Q: A phenylalanine sits among largely charged and polar neighbours at this site on a MarR family transcriptional regulator from Paenibacillus. An 85-residue minibinder is designed against it.

The target sequence is: MDQIDELRKDIILDIYRASNLLERVGRGIAIQHGLTSIQQWFIIGTLFRSPEGQLTLKELSENILVTKQNMTGMVRRLEQAGHIVTWKDPADRRSTRARLTESGKQVFHDLRNSGVSSNVRSFSFLNDEETRSFALMLERLVSELQQLEAADKPEHA

The starting binder is: GPFALLAAFLAAFKAAYGSFKEKHNDSESGDKFFADWQHRLIDFDKEYGGESAEMRLSILEVRNVILSAKEDFSDPAMQLEKAAQ

How do they fit together?

A: That phenylalanine is the target's F48. The binder's third helix runs across it and the nearby helices, while its second helix meets the target's loop around P51. All structures and binding effects here are computed rather than measured, and may be mistaken.

Q: Binder L80, in the third helix, has no steady target contact. Does L80A loosen the hold?

A: No, the predicted hold becomes firmer, and this variant becomes the running best. A80 has no steady contact either, so the contacts don't explain the gain.

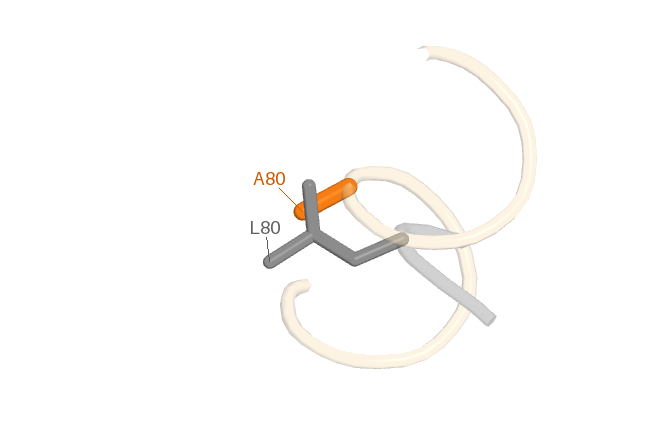
L80A, with no target residue close enough to draw; close-ups show old side chains in gray, new ones in orange and target residues in blue. Dashes in these pictures mark polar contacts in a single prediction; the text counts only contacts that most of the models share.

Q: In that helix, L57 rests on target R132 and L136. K70 and S74 both touch target F48, with K70 hydrogen-bonding to the backbone of F48 and S50, and S74 to H109. Is the binder improved by L57I, K70Y and S74Y?

A: It appears not; predicted binding worsens sharply, and no reliable pose emerges. The bulky tyrosines may crowd F48 and disrupt the hydrogen bonds, but the replacements can't be judged separately.

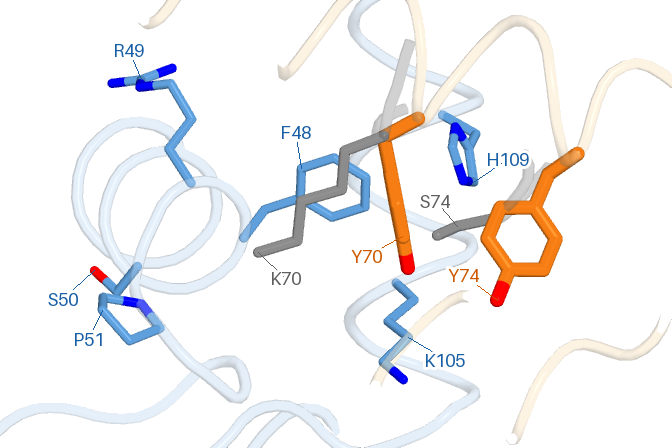
K70Y and S74Y near target F48, S50 and H109.

Q: Binder D75 lies against target H109, and L57 against R132 and L136. Does the L57F, D75Y variant bind more tightly than the running best?

A: Yes, it is predicted to, and both replacements carry forward. F57 touches R132, and Y75 stays on H109. Binder M78 gains target K105 and Q106, while P76 and the S74 backbone lose their contacts with H109. An aromatic ring may suit the histidine, though neither replacement is tested alone.

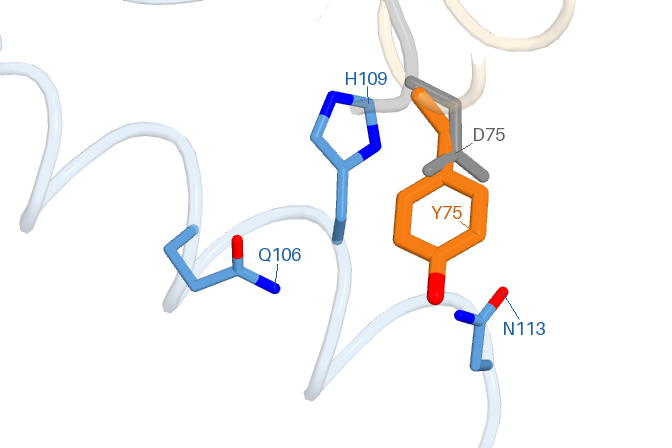
D75Y near target Q106, H109 and N113.

Q: Binder E71, midway along the third helix, nestles against target F48, F108 and R112, forming a salt bridge with R112. Give me a call on E71N: keep, cut or indifferent?

A: Cut; predicted binding falls steeply, with no dependable pose. Asparagine is shorter and neutral, so it probably misses both the reach and the charge pairing of glutamate.

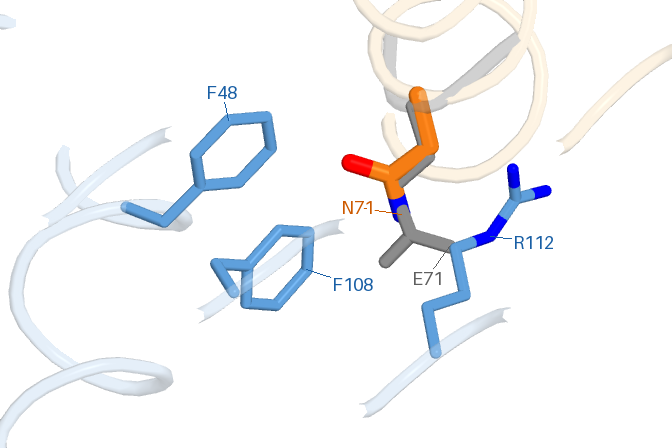
E71N beside target F48, F108 and R112.

Q: In the second helix, Q38 touches target P51 and hydrogen-bonds to the R49 backbone. Binder S74 touches target F48 and hydrogen-bonds to H109. Is binding increased, decreased or unchanged by Q38I with S74T?

A: Greatly decreased, by prediction. I38 and T74 still touch P51 and F48 respectively, but neither keeps its hydrogen bond. Those losses may outweigh a new salt bridge from binder D31 to target K105.

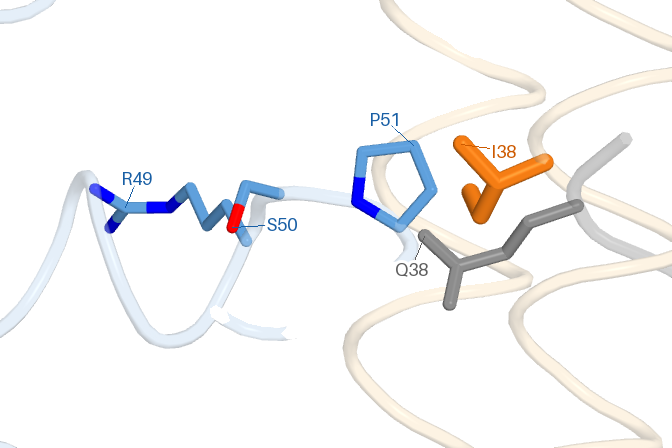
Q38I beside target R49, S50 and P51.

Q: Binder H39, also in the second helix, lies on target P51 and E52 and hydrogen-bonds to E52. Can I order H39N without worrying about losing binding?

A: No, binding is expected to drop. N39 keeps the hydrogen bond and the P51 contact but no longer packs against E52. The histidine ring probably covers this loop better than a small amide does.

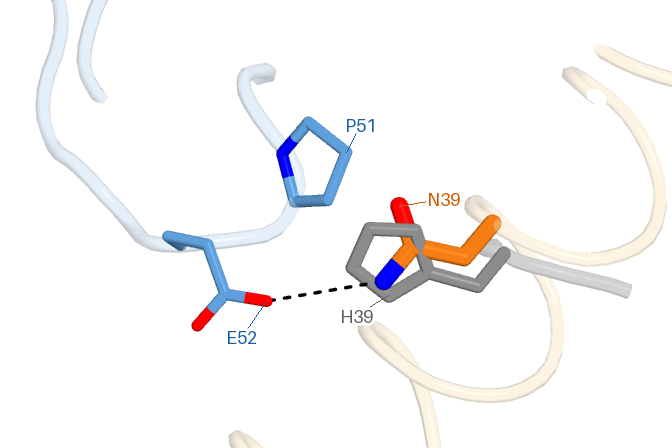
H39N beside target P51 and E52.

Q: Binder K70 leans on target F48 and hydrogen-bonds to the backbone of F48 and S50. Does K70P reduce the hold?

A: Yes, the predicted hold is much reduced, and the pose becomes uncertain. Proline cannot donate hydrogen bonds to those backbone carbonyls, and it may also distort the third helix.

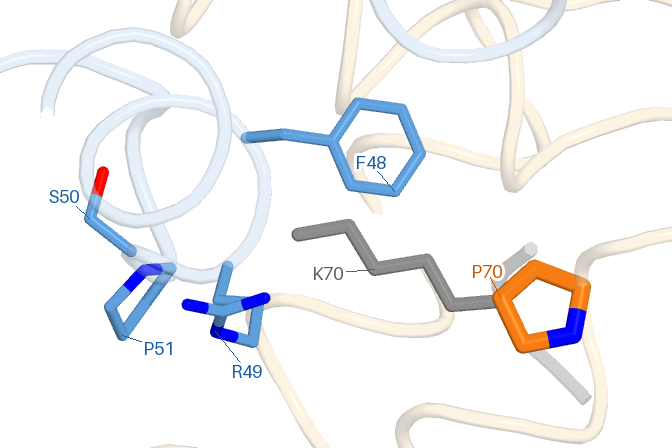
K70P near target F48, R49, S50 and P51.

Q: Binder E71 sits against target F48 and F108 and pairs with R112. Is the binder improved by E71R?

A: It appears not; modelled binding is far worse, without a trustworthy pose. Reversing the charge would turn attraction to R112 into repulsion, which again suggests that this spot favors an acid.

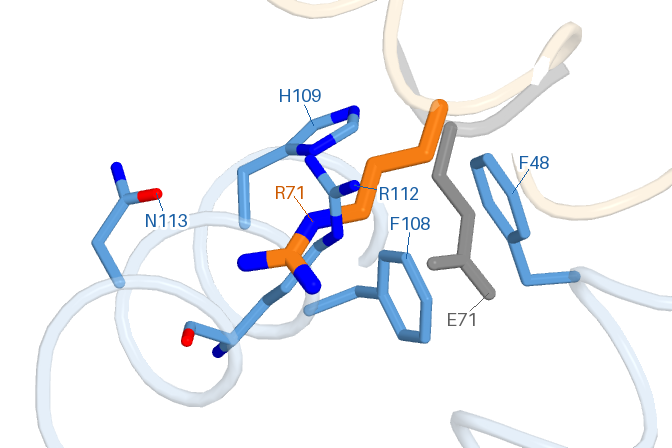
E71R near target F48, F108 and R112.

Q: Binder H39 meets target P51 and E52, L67 rests on target R49, and Y75 on target H109. Does the H39D, L67A, Y75S variant bind more tightly than the running best?

A: No; predicted binding is much weaker, and no clear pose forms. Each side chain shrinks, and D39 would bring a negative charge near E52. Any of these changes could contribute.

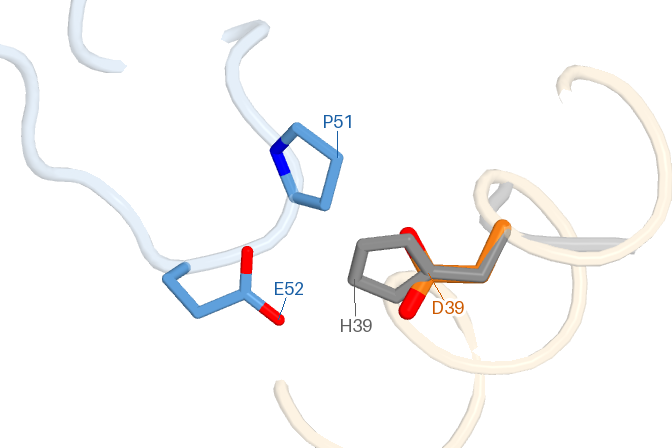
H39D beside target P51 and E52.

Q: Late in the third helix, M78 lies across target K105, Q106 and H109. Keep, cut or indifferent on M78K?

A: Cut; computed binding worsens greatly. K78 makes no steady contact, binder D72 loses its salt bridge to target R112, and binder S74 loses F48 and H109. A positive charge near target K105 may push this end of the helix away.

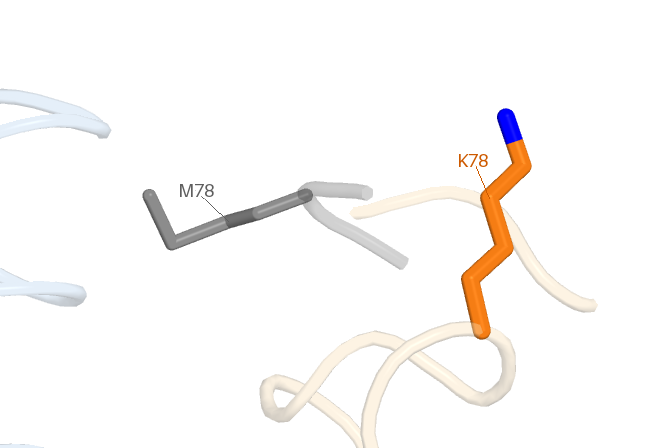
M78K, with no target residue close enough to draw.

Q: Binder E61 only grazes target R132, and binder R63 only grazes target R49, while E71 engages F48, F108 and R112. How would you classify binding with E61D, R63Q and E71G?

A: Sharply decreased in the prediction, with no settled pose. Glycine removes the side chain at 71 and tends to destabilize helices. Given the single replacements there, E71G is the likeliest cause, although it isn't isolated.

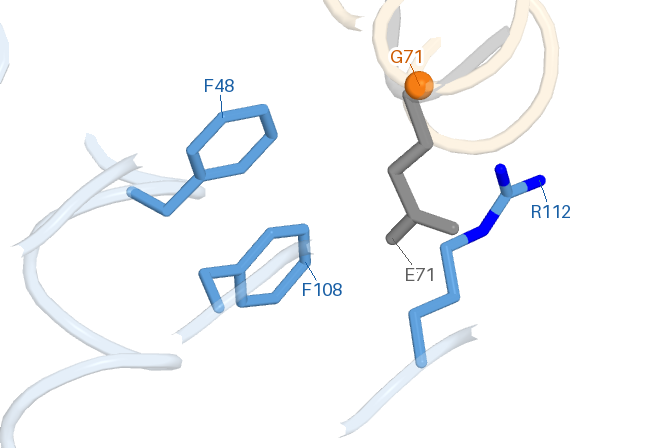
E71G beside target F48, F108 and R112.

Q: Binder L60, in the third helix, makes no lasting target contact. Can I order L60R without fear of losing binding?

A: Yes, predicted binding improves, making this the running best. R60 lies against target E139 and forms a salt bridge with it. The long, positive side chain probably helps by reaching an acid that leucine leaves untouched.

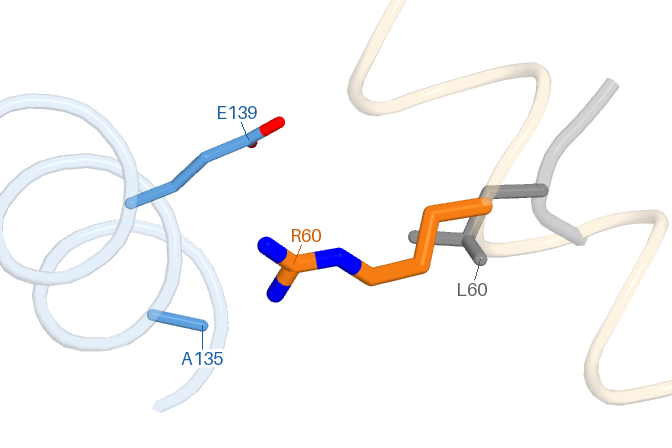
L60R near target A135 and E139.

Q: Binder F57 covers target R132, A135 and L136, S68 brushes target R112, and P76 has no steady contact. Do F57L, S68K and P76Q reduce the hold?

A: No, the predicted hold is about the same, so the running best stays. L57 touches only L136, and K68 puts a positive charge near R112. Binder R60 stops packing on target E139, and M78 leaves target H109. Gains and losses may cancel, but the contacts show no obvious gain.

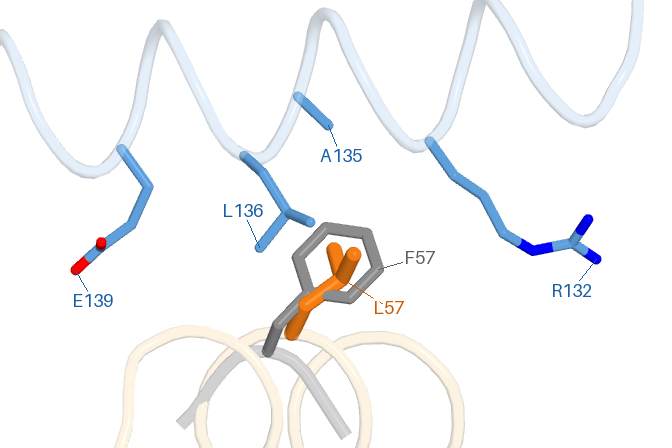
F57L near target R132, A135, L136 and E139.

Q: Binder A7, in the first helix, and P76 lack steady target contacts, while F57 lies on target R132, A135 and L136. Is the binder improved by A7K, F57L and P76Q?

A: It appears so in the prediction, and all three carry forward. K7 and Q76 make no steady contact, L57 touches L136, and the R60 salt bridge and the M78 contact with H109 disappear. The contacts don't explain this gain. Compared with the previous variant, either adding K7 or avoiding K68 beside R112 could matter.

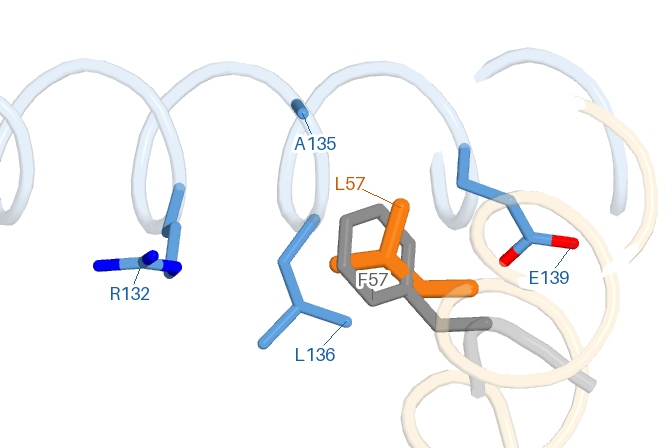
F57L beside target R132, A135, L136 and E139.

Q: At the start of the third helix, A53 touches target R140, and R56 lies against target E139 in a salt bridge. Does the A53M, R56I variant bind more tightly than the running best?

A: No; binding is predicted to be far weaker. M53 has no steady contact, and I56 scarcely reaches E139. Losing the charge pair is a plausible cause, though methionine may also fit poorly where alanine sat.

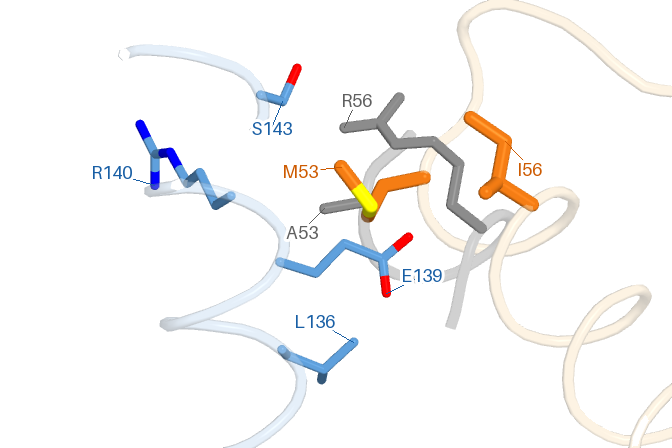
A53M and R56I near target L136, E139, R140 and S143.

Q: Binder E71 now forms salt bridges with both target R49 and R112, besides touching F48 and F108. What is your call on E71H?

A: Cut; predicted binding drops heavily, and the pose is unreliable. Histidine offers a ring to the phenylalanines but no negative charge to the arginines. Like the other replacements here, it suggests that the acid matters.

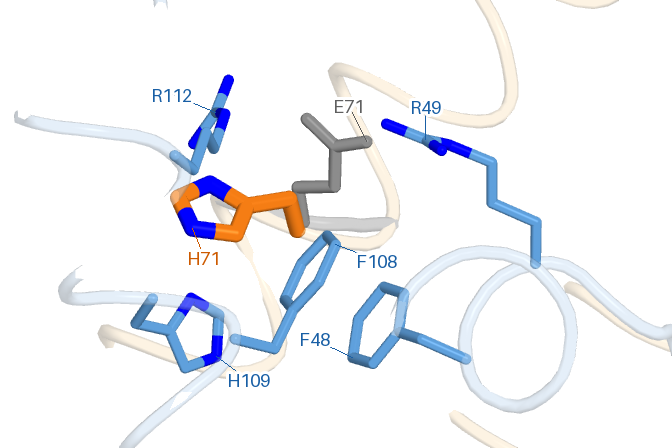
E71H among target F48, R49, F108 and R112.

Q: Binder S52 sits in a loop without steady target contact. Is binding increased, decreased or unchanged by S52N?

A: Essentially unchanged in the model, so the running best stays. N52 also stays clear of the target, which probably makes this polar swap immaterial.

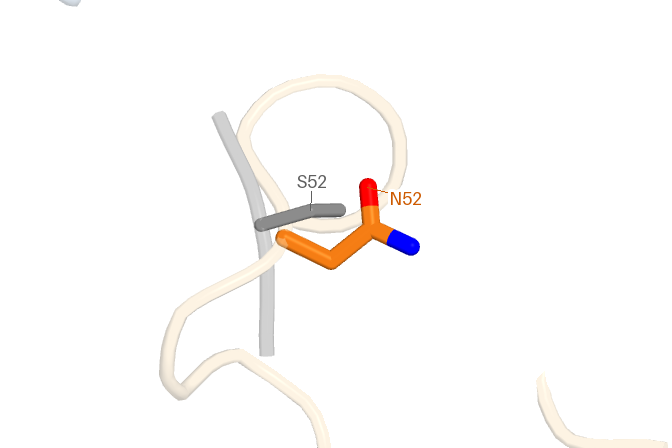
S52N, with no target residue close enough to draw.

Q: Binder E54 rests on target L136, R60 just brushes target E139, and M78 lies on target K105 and Q106. Can I order E54F, R60W and M78T without losing binding?

A: No, a large drop is predicted. F54 and W60 find no steady contact, T78 only skims Q106 and H109, and binder R56 loses its salt bridge to E139. Binder D31 pairs with target K105 but also nears the like-charged E102. The third helix seems to loosen at both ends, with no single replacement clearly responsible.

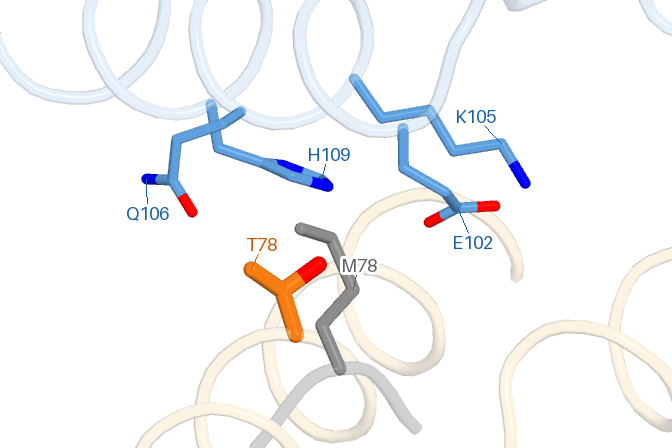
M78T near target E102, K105, Q106 and H109.

Q: Which design is best overall?

A: The one carrying A7K, L60R, D75Y, P76Q and L80A, with position 57 back to leucine. It is predicted to bind far better than the start, with a confidently modelled interface.

Its sequence is: GPFALLKAFLAAFKAAYGSFKEKHNDSESGDKFFADWQHRLIDFDKEYGGESAEMRLSIREVRNVILSAKEDFSYQAMQAEKAAQ

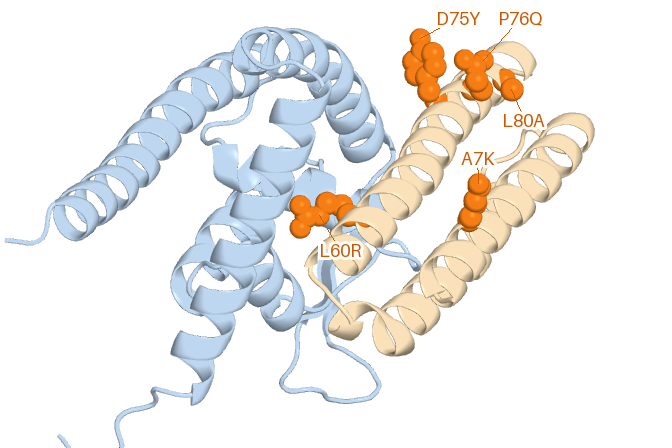
The final complex, with the target in pale blue, the binder in pale orange and side chains that differ from the start as orange spheres.

Q: What does this target want from a binder?

A: The predictions favor glutamate at binder position 71, against target F48 and F108 and paired with R49 and R112. Around it, they favor keeping K70 for the target backbone at F48 and S50, a small hydrogen-bonding serine at 74 for H109, L67 against R49, and D72 for R112. On the second helix, Q38 and H39 supply packing and hydrogen bonds to the target's R49 to E52 stretch.

At one end of the third helix, the favored residues are tyrosine at 75 against target H109 and uncharged methionine at 78 across K105 and Q106. At the other, they are leucine at 57 on target L136 and arginines at 56 and 60 near E139, although only R56 keeps its salt bridge in the final design. Several of these preferences rest on combined replacements and are less certain.

The predictions argue against removing the acid at 71, putting proline at 70 or lysine at 78, shrinking H39, and giving up hydrogen bonds or salt bridges for hydrophobic bulk.